Minibinder substitutions against a ferritin/DPS domain protein

The target is a ferritin/DPS protein domain-containing protein from a Planctomycetaceae bacterium.

Target sequence: MAETKISSQLNDLLIQIGRSFLQYVDESWPWVSTAEQESRQTLEDLAANQRESVGALARLLNEYGHFIDFGTYPTVYTSLHYVDVEFLLDQLEQNQAMIVKVCESTATTVQSDSVSANLLRDIAIAEQRRLDELRKLAAK

Starting binder sequence: MSFPSKAAKRAYLERVERLLEAIRAAGIESEEINGNFELLQEYIGFGLPDLAQRLLRKIREEHPEAAPLIDEFLA

Folding the sequences together gives this model.
Amino acid sequence: MAETKISSQLNDLLIQIGRSFLQYVDESWPWVSTAEQESRQTLEDLAANQRESVGALARLLNEYGHFIDFGTYPTVYTSLHYVDVEFLLDQLEQNQAMIVKVCESTATTVQSDSVSANLLRDIAIAEQRRLDELRKLAAK
Amino acid sequence: MSFPSKAAKRAYLERVERLLEAIRAAGIESEEINGNFELLQEYIGFGLPDLAQRLLRKIREEHPEAAPLIDEFLA
């Protein structure tokens, strides 16, 4: 009963991270200008690194016997194509900041399961580092 | 095992799609197989080859009619 509730919380977080705006941008390239090739490489590297967090959640959910729902991207992301790079980076930063907050709040919610809570604290640290990198990218 | 490049991952996903097409061409139609292949594609996309391989073995066990095609893919 409690583990089923915890698994649901973990799967919700998996969807938030796996269908994040960073994952969307890496997959779709929603702007037409490619003048900032270094920014593209940085975003690609961050997205690949973020997939490690999704993988860790998926492995734990699999160990708990939970049938993993990977979800879908929010439909609103399709409305962000053809925006300038400054706006895109701002949206990436806002979405990533929300992910950090959700990781931290979920870690608290599942704290009765130390395995889950410790994993989510590690993921929160990783997501915070990704946020720091996005802020550096946006400042340049 | 992880993929050395995006192209390698894409090529593997195309092999998986061709396997599903071969299963369908053999007259094997199952919503369960379709759903499991969608999950398989997600595992591959997020770099979870061990979970993908485990899922393929599960499909093989549950659908012995598709096992020859799955065995050929795994060879």

Nothing here is measured in an assay; all structures and effects on binding are a model's predictions.

1. Q: With the starting binder as the template, what does K6Y/L39W/E42W do? Binder K6 forms salt bridges with target D26 and E44, binder E42 pairs with target R19, and both L39 and E42 lie against target F70.
A: Predicted binding is greatly reduced, and the mutant has no reliable placement on the target. Lost charge pairs and crowding by the large rings could both contribute.

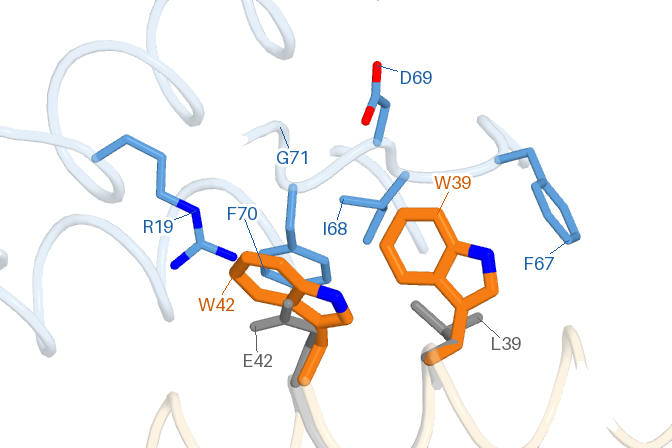
L39W and E42W on the template's pose near target R19, F67 and F70, with old side chains gray, new ones orange and target residues blue. Here and below, any dashes link polar atoms that lie close in one sampled model; some don't hold up in repeat predictions, and the text doesn't count them.

2. Q: How does Y43W/L48Q/D50S fare? In the template, Y43 touches target F70, loop residue L48 rests on target G55 and R59, and D50 forms a salt bridge with that arginine.
A: It comes out far behind in the prediction. No trustworthy complex emerges, perhaps because a nonpolar contact and a charge pair around target R59 are given up together.

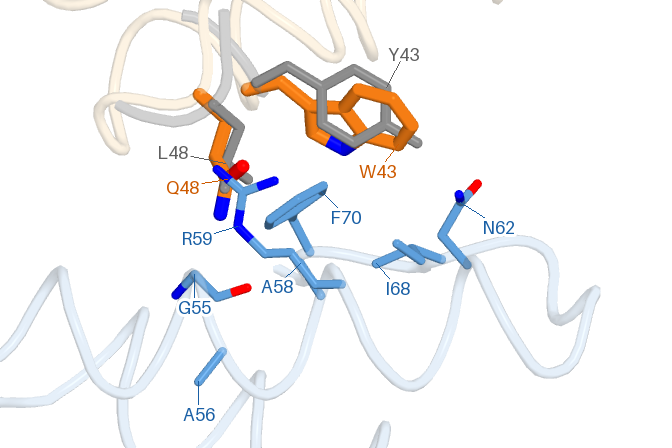
L48Q and Y43W, laid onto the template's pose, with target G55, R59 and F70.

3. Q: What follows from K6Y/F46M? Binder K6 pairs with target D26 and E44, while F46, on the binder's second helix, sits among target G18, R51, V54 and F70.
A: A large predicted loss follows, with the binding mode unresolved. A flexible methionine may fill that site less well than a flat ring, though its effect cannot be separated from losing the lysine.

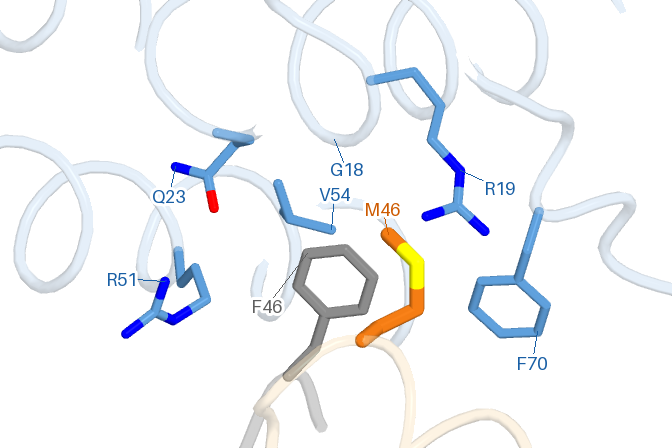
F46M among target G18, R51, V54 and F70.

4. Q: Binder Y43 leans on target F70, and binder L48 on target G55 and R59. What happens with Y43K/L48I?
A: The mutant underperforms badly in silico and cannot be placed with confidence. Lysine puts a charge where an aromatic ring met a nonpolar surface, and isoleucine branches closer to the backbone than leucine; either could spoil the fit.

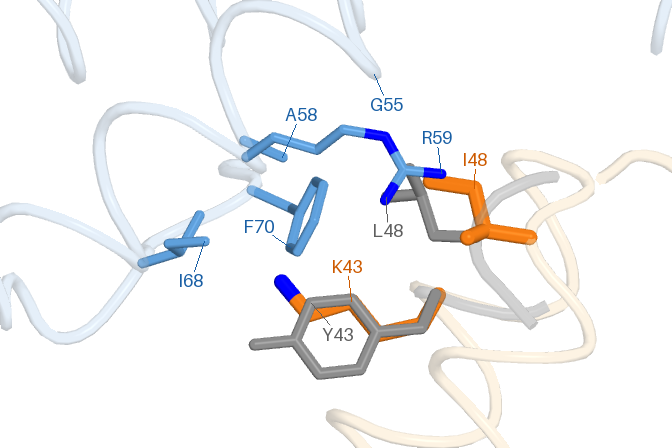
L48I and Y43K, overlaid on the template's pose, beside target G55, R59 and F70.

5. Q: What is the effect of S2R/K6R? Binder S2 has no lasting contact with the target, and binder K6 bridges to target D26 and E44.
A: Predicted binding is essentially unchanged, and the template is kept. Binder R2 finds no steady partner, while R6 keeps the bridge to target D26, loses E44 and nears the like charge of target R51. Retaining a positive residue here may be why the exchange is tolerated.

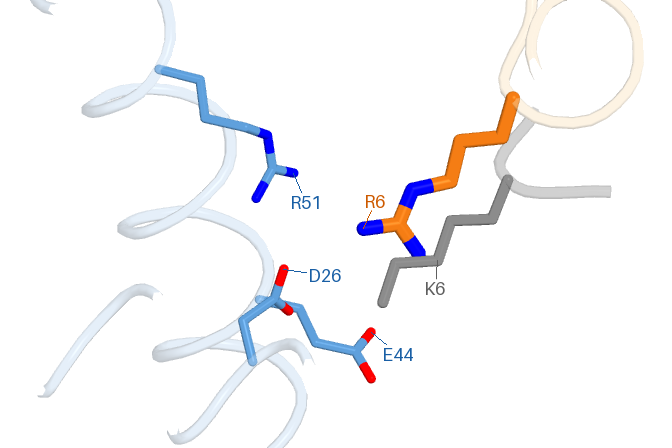
K6R with target D26, E44 and R51.

6. Q: How does K6R/L39Y/E42T compare with the template? Binder K6 pairs with target D26 and E44, binder L39 and E42 touch target F70, and E42 also bridges to target R19.
A: The predicted effect is negative. Binder R6 keeps the lysine's partners, and Y39 spreads over target F67, I68 and F70, hydrogen bonding to the I68 backbone. Binder L51 gains target A58, while L48 leaves target R59. Binder T42 still touches F70 but has no charge to pair with R19, a loss that may outweigh the added packing.

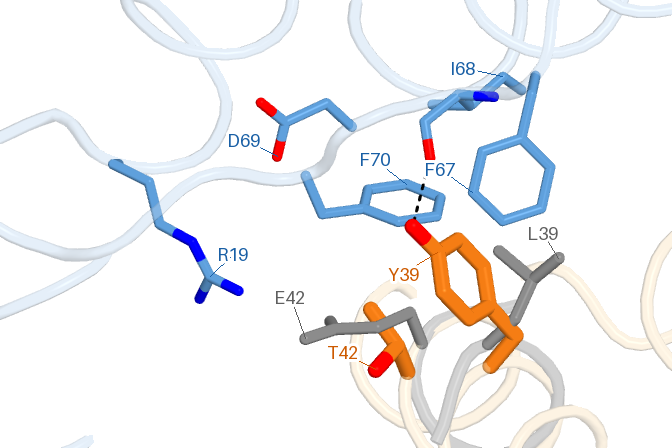
L39Y and E42T near target R19, F67, I68 and F70.

7. Q: What does K6A/E42H/D50F do? The original binder residues all form salt bridges: K6 with target D26 and E44, E42 with target R19, and D50 with target R59.
A: Predicted binding is sharply reduced, and no dependable arrangement is found. Removing so much charge complementarity at once is the likely cause, although no single bridge can be blamed.

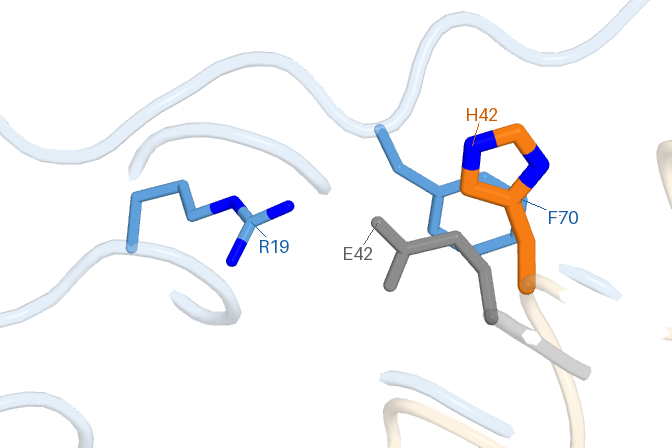
E42H beside target R19 and F70.

8. Q: Binder G45 grazes target R51, L48 lies on target G55 and R59, and L51 meets target N62. Where does G45D/L48D/L51N land?
A: It lands far behind in the prediction, without a settled position on the target. Acids might seem suited to the nearby arginines, but this stretch of target helix probably favors leucine packing over polar groups that are costly to bury.

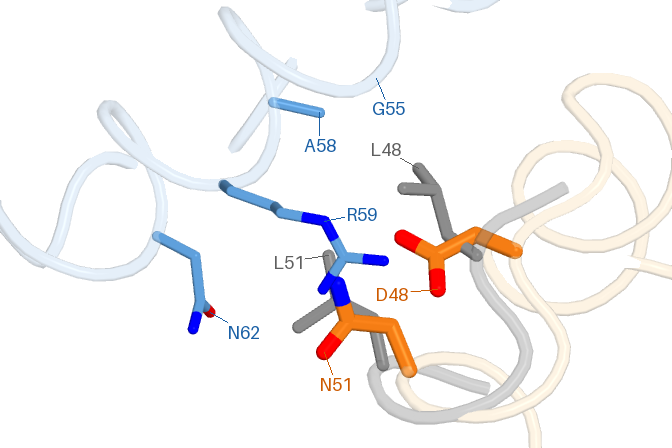
L48D and L51N, placed on the template's pose, with target G55, A58, R59 and N62.

9. Q: What comes of K9W/L48T? Binder K9 sits near the like charge of target R51, and binder L48 covers target G55 and R59.
A: The mutant underperforms in silico. Binder W9 only brushes R51, and T48 keeps the leucine's partners. The smaller, more polar threonine may cover them less well, with any relief from charge repulsion too little to compensate.

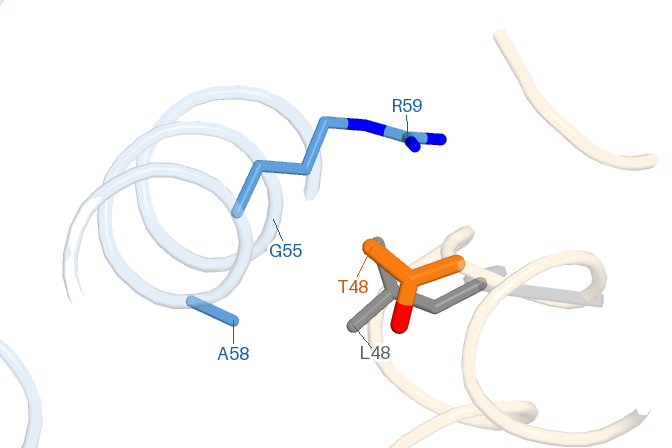
L48T against target G55, A58 and R59.

10. Q: How does K9E/Y43H/F46Y perform? Binder K9 is close to target R51, Y43 touches target F70, and F46 nestles among target G18, R51, V54 and F70.
A: The result is a predicted loss. Binder E9 forms no steady pair with R51, H43 stays on F70, and Y46 hydrogen bonds to the G18 backbone while keeping the other ring contacts. More polar rings may suit this patch less well, though the contacts do not settle the cause.

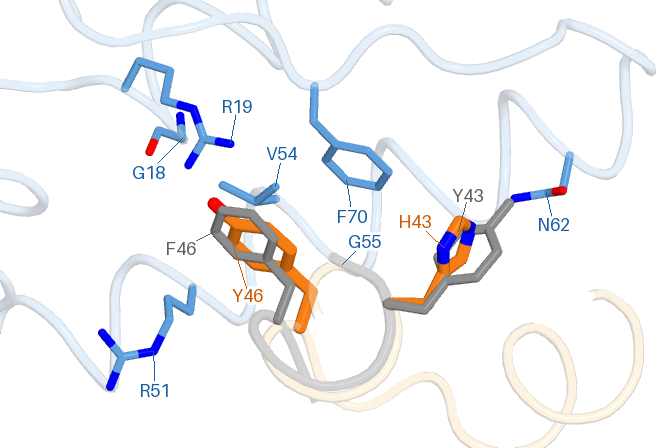
F46Y and Y43H with target G18, R51, V54 and F70.

11. Q: What about K6R/L39I/F46M? Binder K6 pairs with target D26 and E44, L39 meets target F70, and F46 contacts target G18, R51, V54 and F70.
A: The predicted effect is strongly negative, leaving no credible bound structure. K6R was tolerated in mutant 5, and both mutants with F46M fall far behind, so suspicion rests on the missing ring, although L39I may contribute.

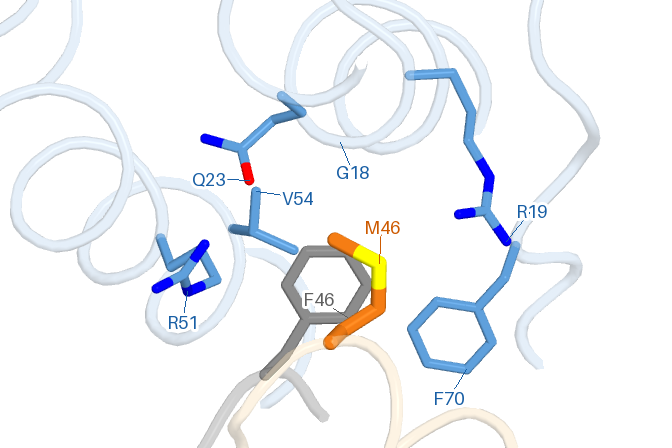
F46M surrounded by target G18, R51, V54 and F70.

12. Q: Binder E42 bridges to target R19 and touches target F70, while binder L51 rests on target N62. What does E42R/L51F bring?
A: Predicted binding is reduced. Binder F51 reaches target R59 as well as N62, and R42 keeps F70 but loses the salt bridge. Reversing the charge beside a target arginine is the more obvious explanation.

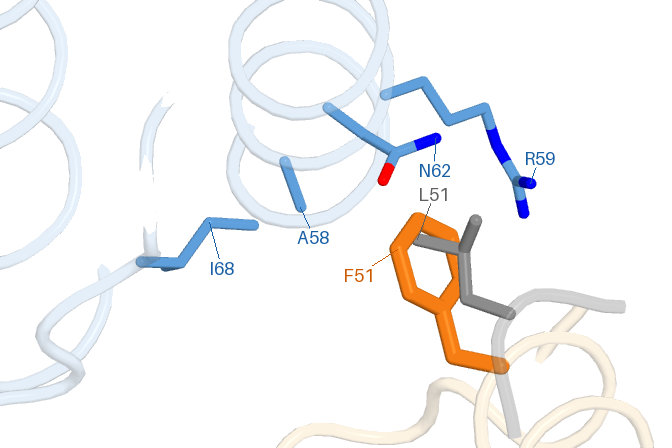
L51F near target A58, R59 and N62.

13. Q: How does G35S/E42D fare? Binder G35 has no persistent target contact, and binder E42 pairs with target R19 while lying against target F70.
A: It outperforms the template in silico and takes its place. Binder D42 keeps both contacts, S35 skims target F67, Y43 gains target I68, and L48 loses target R59. The shorter acid may let the second helix settle closer, or serine may steady that helix better than glycine; neither substitution is tested alone.

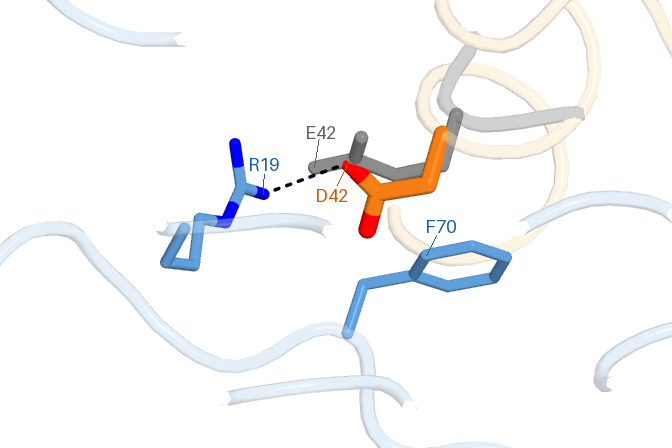
E42D with target R19 and F70.

14. Q: What happens with Y43G/L51G? In the new template, Y43 lies on target I68 and F70, and L51 on target R59 and N62.
A: There is a large predicted loss, and the binder's placement becomes uncertain. Glycine removes the side-chain packing and tends to loosen helices, so both the interface and the fold may suffer.

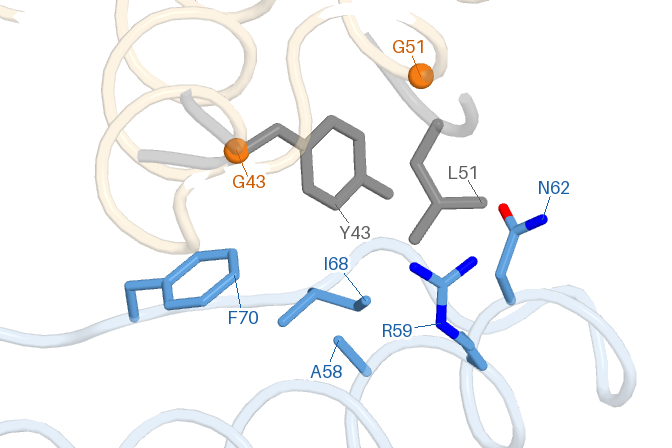
Y43G and L51G, laid onto the template's pose, near target R59, N62, I68 and F70.

15. Q: Binder L39 now spans target F67, I68 and F70, and binder F46 meets target G18, R51, V54 and F70. What is the effect of L39V/F46V?
A: The mutant comes out far behind in the prediction. Binder V39 retains only target F67, and V46 only target F70. Valine is nonpolar but apparently too short to reach across either surface.

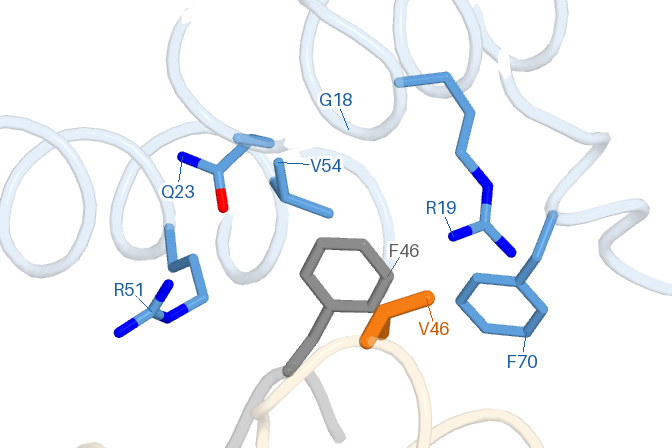
F46V among target G18, R51, V54 and F70.

16. Q: What does S2G/I23F/L40M do? Binder S2 is in a loop, I23 in the first helix and L40 in the second, and none is in steady contact with the target.
A: Predicted binding is improved, and this mutant becomes the template. The new residues make no lasting target contact either, so contacts do not explain the gain. A change in the binder's own packing is one possibility.

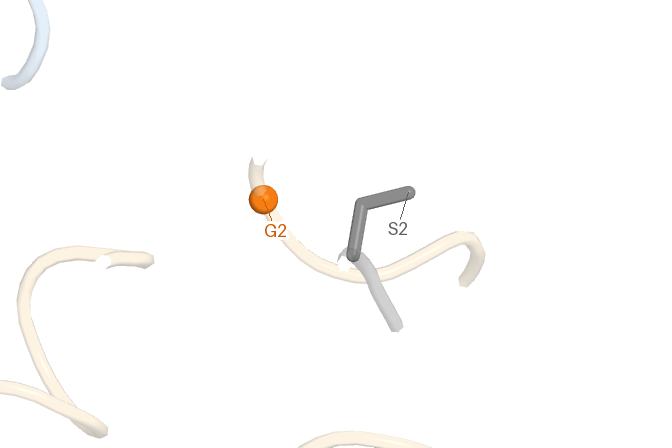
S2G, with no target residue close enough to be drawn.

17. Q: How does L39W/D42V compare? Binder L39 lies across target F67, I68 and F70, and binder D42 pairs with target R19 and touches F70.
A: It underperforms by a wide margin in silico, with no reliable docking. Valine cannot form the salt bridge, which fits the predicted loss in every mutant lacking an acid here, and tryptophan may also be too bulky.

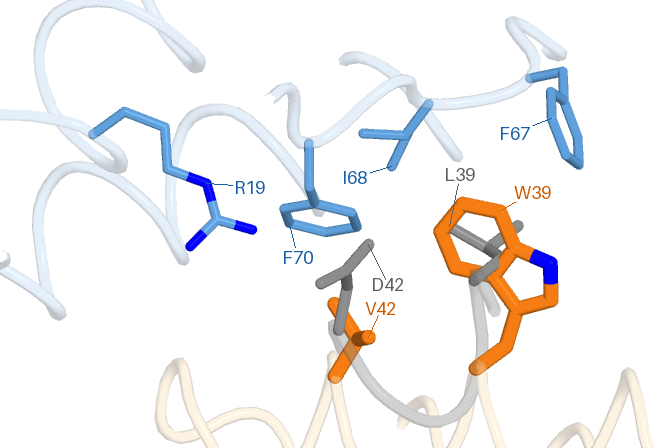
L39W and D42V beside target R19, F67, I68 and F70.

18. Q: What follows from D42E/F46A/L51G? Binder D42 contacts target R19 and F70, F46 sits among target G18, R51, V54 and F70, and L51 now only grazes target R59 and N62.
A: Predicted binding is greatly reduced, and the complex is poorly defined. Glutamate formed the R19 bridge in the starting binder, so losing the F46 ring seems the likelier cause, possibly compounded by a glycine in the third helix.

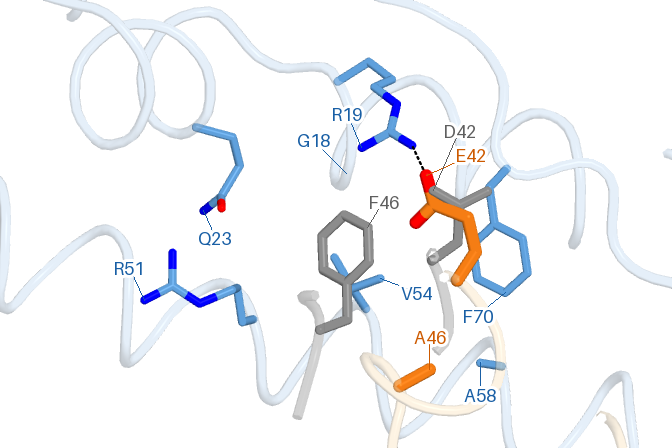
F46A and D42E with target G18, R19, R51, V54 and F70.

The best design overall is mutant 16, which carries S2G/I23F/G35S/L40M/E42D. It comes out far ahead of the starting binder in the prediction, and its interface is modelled with confidence.

Final binder sequence: MGFPSKAAKRAYLERVERLLEAFRAAGIESEEINSNFELMQDYIGFGLPDLAQRLLRKIREEHPEAAPLIDEFLA

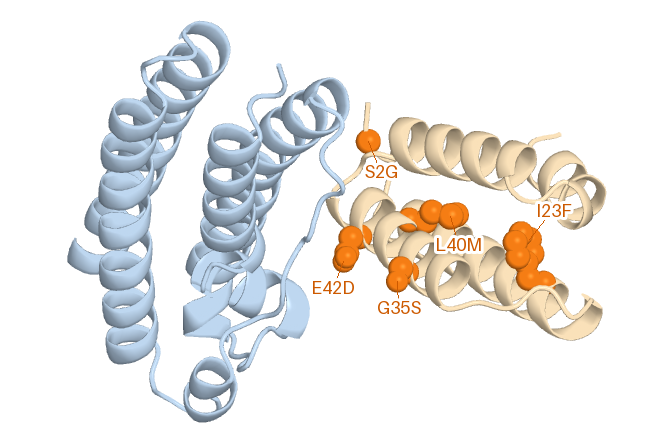
The whole final complex, with the target pale blue, the binder pale orange and side chains that differ from the start as orange spheres.

What does this target want from a binder? The predictions favor a nonpolar face on the binder's second helix, centered on target F70. Binder F46 supplies a ring to the site lined by target G18, R51, V54 and F70, binder L39 covers target F67, I68 and F70, and binder Y43 adds aromatic packing on target I68 and F70. Around this face, they favor acids opposite the target's arginines, with binder D42 paired to R19 and binder D50 to R59, plus a leucine at binder position 48 over target G55.

The predictions disfavor mutants that shrink these packing residues or make them more polar, replace F46, put tryptophan at binder position 39, or remove either acid, though each such substitution is tested only alongside others. Extra hydrogen bonds do not ensure a predicted gain, nor does removing binder K9 from beside target R51. The predicted gains come from mutants that preserve the interface chemistry while shortening an acid or altering positions with little or no target contact.